# Fitting a minibinder to the helical surface of ClpS

Target, the bacterial ATP-dependent Clp protease adaptor ClpS: MSSDSPTSTVKPPDIKPEVAPPATNILPPFHVILHNDDVNDFGYVVMSLISVTPVREKHAVQITQVAHARGRSLVMTTHKERAELYRDRLRSRHLTATIEPAL

Starting binder, 69 residues: DSKEEEKRIRKEVKEVLKIVEKEAKEKGITGTREIFLLFLKYLAKVGSSPALYEIGYELFEKFIEKLEQ

Structure prediction before any mutation:
Amino acid sequence: MSSDSPTSTVKPPDIKPEVAPPATNILPPFHVILHNDDVNDFGYVVMSLISVTPVREKHAVQITQVAHARGRSLVMTTHKERAELYRDRLRSRHLTATIEPAL
Amino acid sequence: DSKEEEKRIRKEVKEVLKIVEKEAKEKGITGTREIFLLFLKYLAKVGSSPALYEIGYELFEKFIEKLEQ
């Protein structure tokens, strides 16, 4: 049962065995994750979230609270390129952020 | 001692909110985002503990509700 989803780029891009066409579905979603750290205070984290992402103020406080309490928090779910953009923006503020596939 | 600390924090946050309200009125600042950034600016001068900001947002939310009424 080999390859439901080949990940190689050696094939022509139009020959995909089992992946849904990107044009007719939403792009594969990625989670942007903020991780707790001991360096940045709570206010700095909240301010960074509202400064470099579209996260609303209430949600920014909640994200920071969850990261502090649980070690990690979901910032948003979006397609890969935009998730990378926000991860990089958060990292430019010296925060620890990662992305991971949703689903 | 955490209930004494919470009581102190609530008092300090309320003082910060008085300052924020005065400055927002003087400068004509009415957007919640801008008021919150102003609040964070003054709150950072009080301290850096998570409890300060958690209680801070709780009281800030009530403050904003009053301004919207």

The site on ClpS is mostly helical. One stretch presents Phe42, Gly43, Val46, Met47, Ile50 and Ser51, preceded by the loop residue Asp41. Another presents Glu57, Lys58, Val61, Gln65 and His68.

All structures and binding effects described here come from prediction rather than measurement. Each candidate carries one or two replacements in the binder and is compared with the incumbent, the best design so far. The starting binder has no reliably modelled position on ClpS.

## Aromatic residues of the second and third helices

Y53M and Y57H, made together in the binder's third helix, are predicted to be deleterious. Both tyrosines give way to smaller side chains, but neither design docks convincingly, so no particular contact can be blamed.

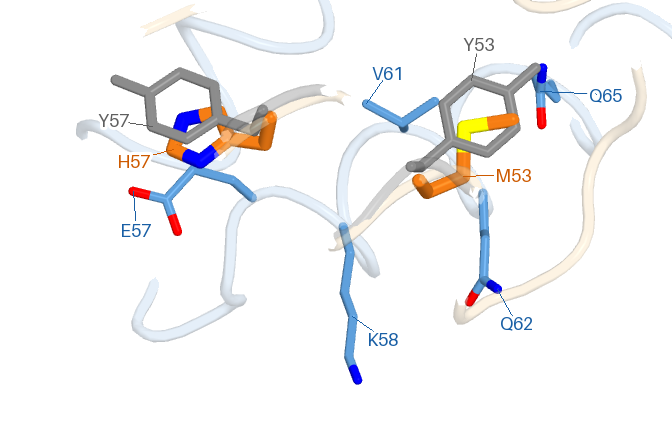
Y53M and Y57H near target Glu57, Lys58, Val61 and Gln65, with the old binder laid onto the new pose; old side chains are gray, new ones orange and target residues blue. Throughout, dashed lines are the polar contacts of just the one model drawn; some don't hold up in repeat predictions, and the text doesn't count them.

With Y53T alone, predicted binding is weaker. Threonine is smaller than tyrosine and less comfortable in a helix, and either property could matter. The binding geometry remains uncertain.

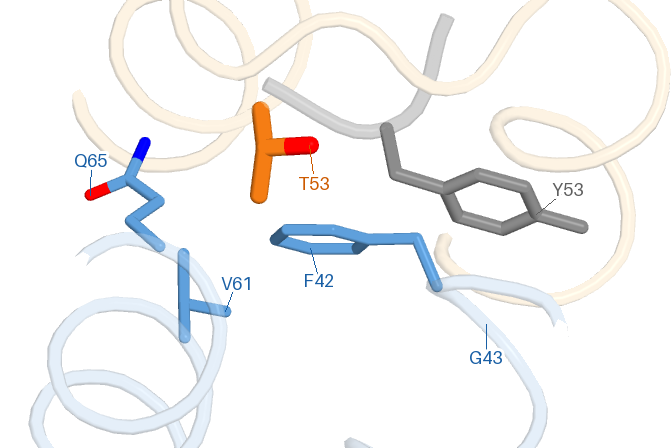
Y53T with target Phe42, Gly43, Val61 and Gln65.

F36L, in the second helix, also weakens the modelled interaction. Leucine stays hydrophobic but lacks the broad ring of phenylalanine. With no dependable pose, the cause is unresolved, and the starting binder remains the incumbent.

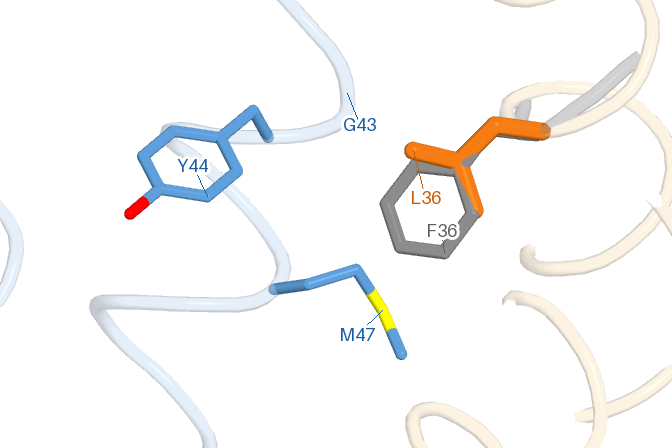
F36L near target Gly43, Tyr44 and Met47, with the old binder laid onto the new pose.

## The binder's loop and first helix

S48N, in the loop before the third helix, is predicted to be beneficial. A defined pose now appears, in which the binder's Asn48 rests against target Asp41 and forms a hydrogen bond to the backbone of target Phe42. Its amide reaches farther than the serine hydroxyl and plausibly anchors the loop. This candidate becomes the incumbent.

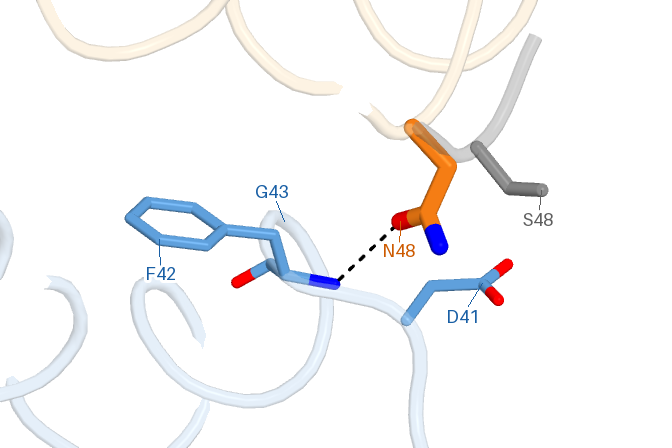
S48N with target Asp41, Phe42 and Gly43.

S2P is predicted to be essentially neutral and is not kept. At the start of the first helix, neither serine nor proline makes lasting contact with ClpS.

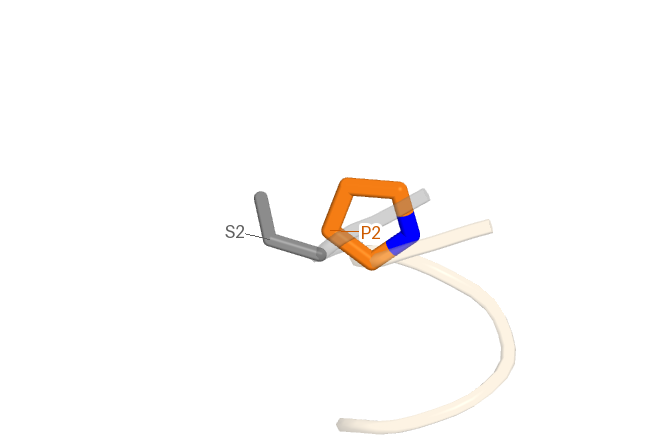
S2P, with no target residue close enough to be drawn.

## The surfaces around target Met47 and Val61

L40K makes predicted binding much weaker. In the incumbent, Leu40 of the second helix lies against target Val46 and Met47, whereas the lysine candidate has no reliable pose. A charged group on this nonpolar patch would probably shed water without finding a compensating partner.

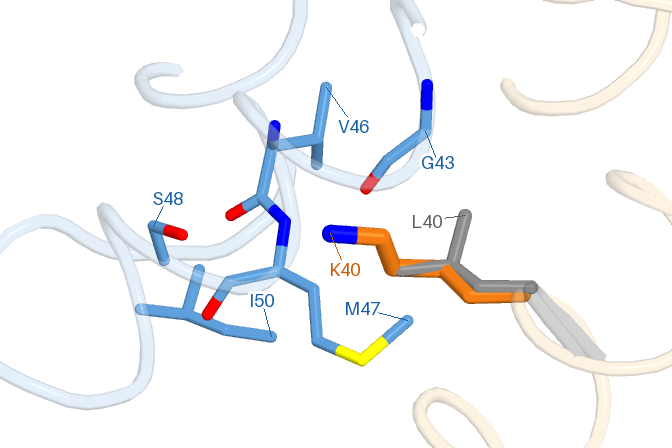
L40K near target Gly43, Val46, Met47 and Ile50, with the variant laid onto the earlier design's pose.

With E54V, in the third helix, the modelled interaction gets much stronger. The binder's Glu54 only grazes target Gln65, and Val54 brushes both Val61 and Gln65. Such light contacts hardly explain so large an effect, although removing a charge beside nonpolar Val61 may help. Val54 joins Asn48 in the incumbent.

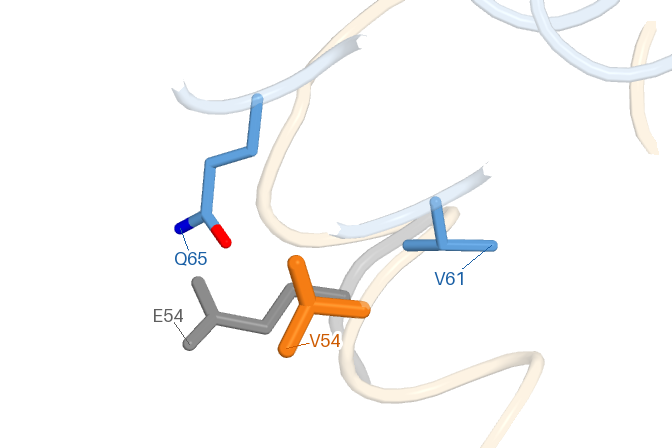
E54V with target Val61 and Gln65.

R33K and L37F, paired in the second helix, are predicted to be beneficial. The binder's Arg33 donates a hydrogen bond to the backbone of target Ile50, while Lys33 instead leans against that residue. Phe37 meets the same target residues as Leu37, Met47 and Ile50, and its larger ring may cover them more fully. Neither replacement is tested alone, so the credit belongs to the pair, and both are carried forward.

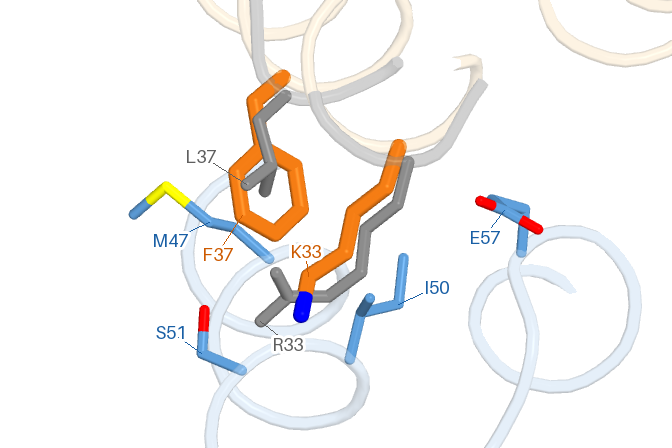
R33K and L37F with target Met47, Ile50, Ser51 and Glu57.

## Near target Asp41, Glu57 and Lys58, and away from the site

Combining N48E with Y57I is predicted to be strongly deleterious. The incumbent's Asn48 engages target Asp41 and the Phe42 backbone, and its Tyr57 lies along target Glu57 and Lys58. The candidate no longer docks reliably. Glutamate could repel Asp41, and isoleucine lacks the reach of tyrosine, but the two effects cannot be separated.

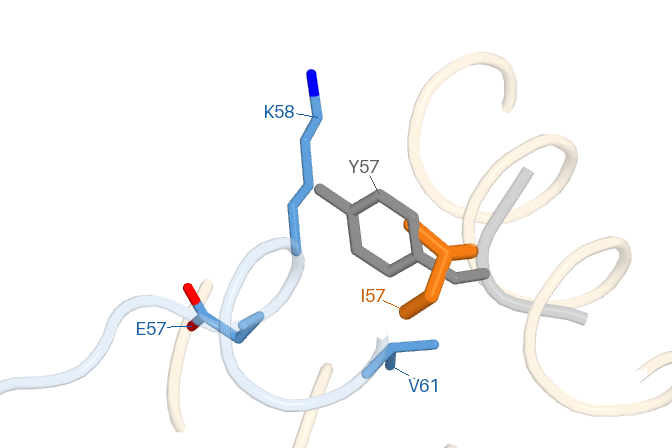
Y57I with target Glu57, Lys58 and Val61.

K14R leaves predicted binding about the same, and the incumbent stands. The replacement preserves a positive charge in the first helix, where neither side chain steadily touches the target.

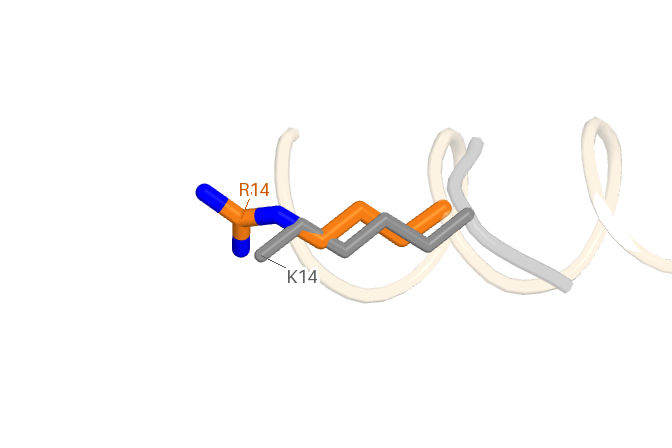
K14R, with no target residue close enough to be drawn.

For Y57L, predicted binding is weaker. The binder's Leu57 keeps target Lys58 and picks up Val61, but loses Glu57. Tyrosine may suit this spot because its ring can lie along the carbon portions of long charged side chains while its hydroxyl tolerates polar surroundings.

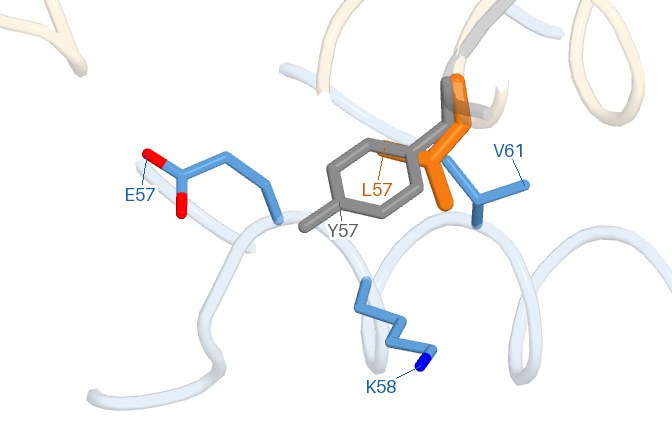
Y57L with target Glu57, Lys58 and Val61.

## Against target Phe42

P50V, near the start of the third helix, greatly weakens the modelled interaction. Like the proline, the binder's Val50 contacts target Phe42 and His68, and its Tyr57 even gains a contact with target Val61. The contacts therefore do not account for the loss. Proline's rigid ring may set the start of the helix or fit the aromatic neighbours more closely.

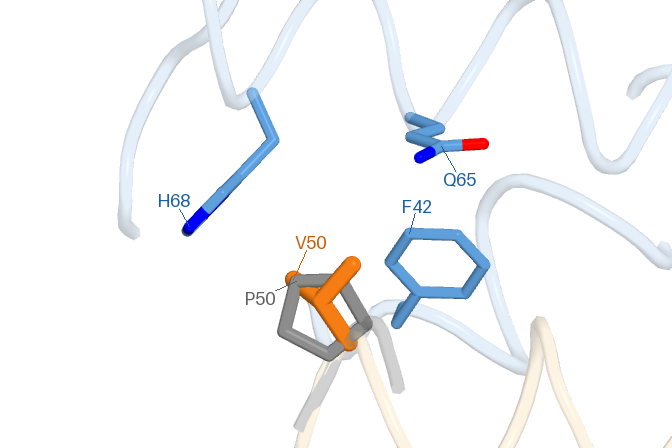
P50V with target Phe42, Gln65 and His68.

P50T is likewise predicted to be strongly deleterious. The binder's Thr50 retains target Phe42 but exchanges His68 for Gln65. Since nonpolar valine and polar threonine both fare poorly, the loss of proline's shape and backbone constraint is a likelier explanation than polarity.

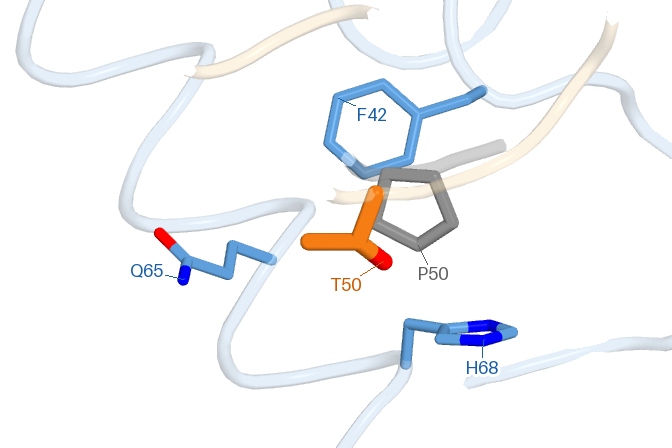
P50T with target Phe42, Gln65 and His68.

Y53E gives much weaker predicted binding. The incumbent's Tyr53 covers target Phe42 and Gly43, where the absence of a glycine side chain leaves room for a flat ring. With glutamate, the pose becomes uncertain. Loss of the ring could explain both this result and the earlier one with threonine, and the charge may add a further cost.

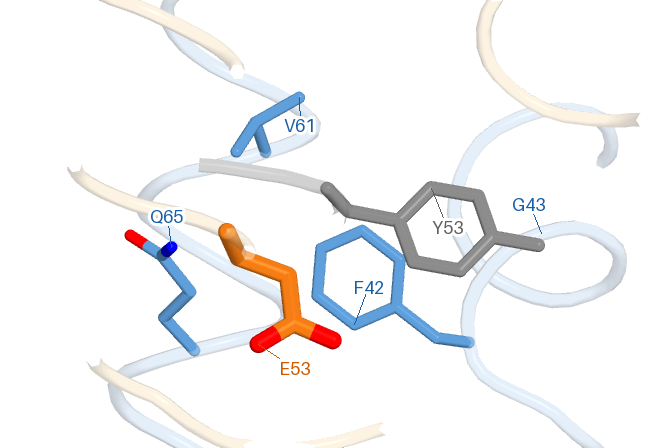
Y53E with target Phe42, Gly43, Val61 and Gln65.

## The Gly43, Val46 and Met47 patch

With L40M, the modelled interaction gets much weaker. The binder's Met40 keeps leucine's contacts with target Val46 and Met47 and adds Gly43. Elsewhere, the binder's Tyr57 gains target Val61, while its Lys33 loses target Ile50. These shifts suggest that the longer, more flexible side chain changes how the binder sits. Hydrophobicity alone seems insufficient here.

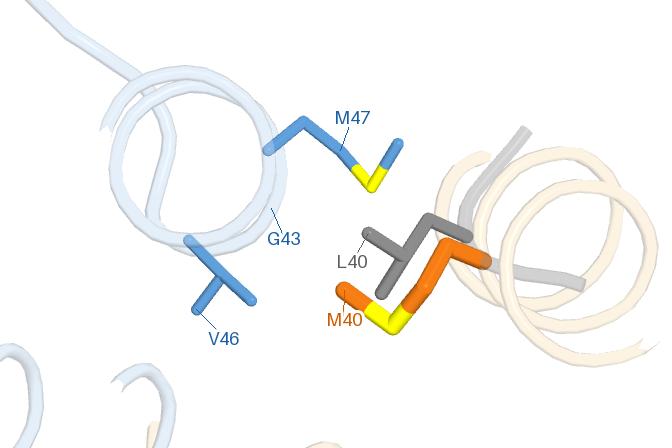
L40M with target Gly43, Val46 and Met47.

L40Y together with Y53K is predicted to be strongly deleterious. The incumbent's Leu40 on target Val46 and Met47, and its Tyr53 on target Phe42 and Gly43, give way to a design with no trustworthy pose. Tyrosine may crowd the first patch and lysine may cover the second poorly, but either or both could be responsible.

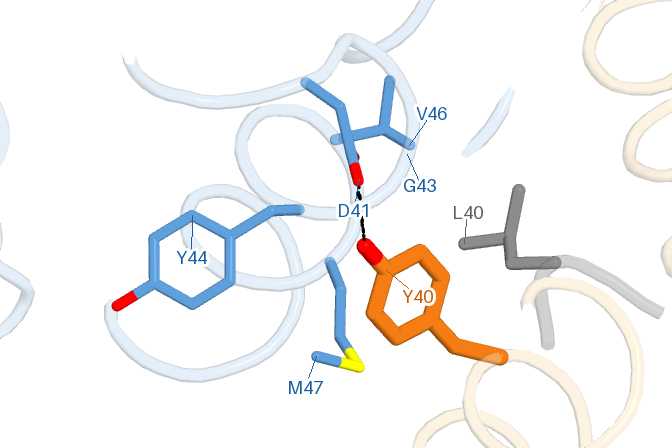
L40Y with target Asp41, Gly43, Tyr44, Val46 and Met47.

## The assembled interface

The best design carries S48N, E54V, R33K and L37F. It has a confidently modelled interface, and its predicted binding is much stronger than that of the starting binder.

Final binder: DSKEEEKRIRKEVKEVLKIVEKEAKEKGITGTKEIFFLFLKYLAKVGNSPALYVIGYELFEKFIEKLEQ

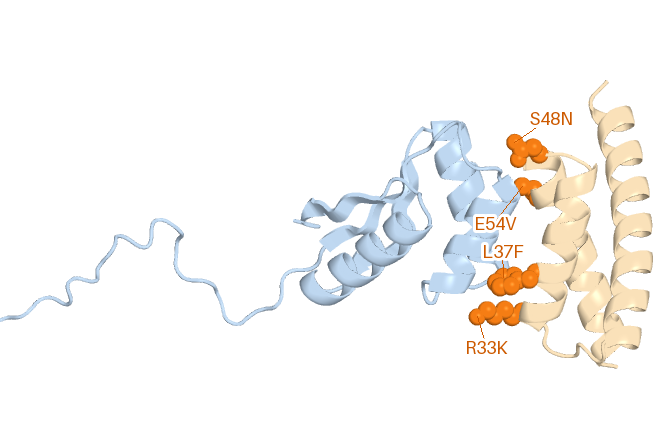
The whole final complex, with the target pale blue, the binder pale orange and side chains that differ from the start shown as orange spheres.

The predictions favor a binder whose second helix covers target Val46, Met47 and Ile50 with well-fitted nonpolar groups. Leucine is preferred at binder position 40, flanked by Phe36, which also reaches target Glu57, and Phe37. The support for Phe37 and Lys33 applies only to the pair.

In the binder's loop, the predictions favor a neutral amide, Asn48, beside target Asp41 and hydrogen-bonded to the Phe42 backbone. In the third helix they favor rigid Pro50 against target Phe42 and His68, aromatic Tyr53 over Phe42 and Gly43, small uncharged Val54 against Gln65, and Tyr57 along Glu57 and Lys58.

They argue against charge at binder positions 40, 53 and 54, against giving up the aromatic rings at 36, 53 and 57, and against replacing Pro50 or Leu40, even with a hydrophobic side chain that keeps the same target partners.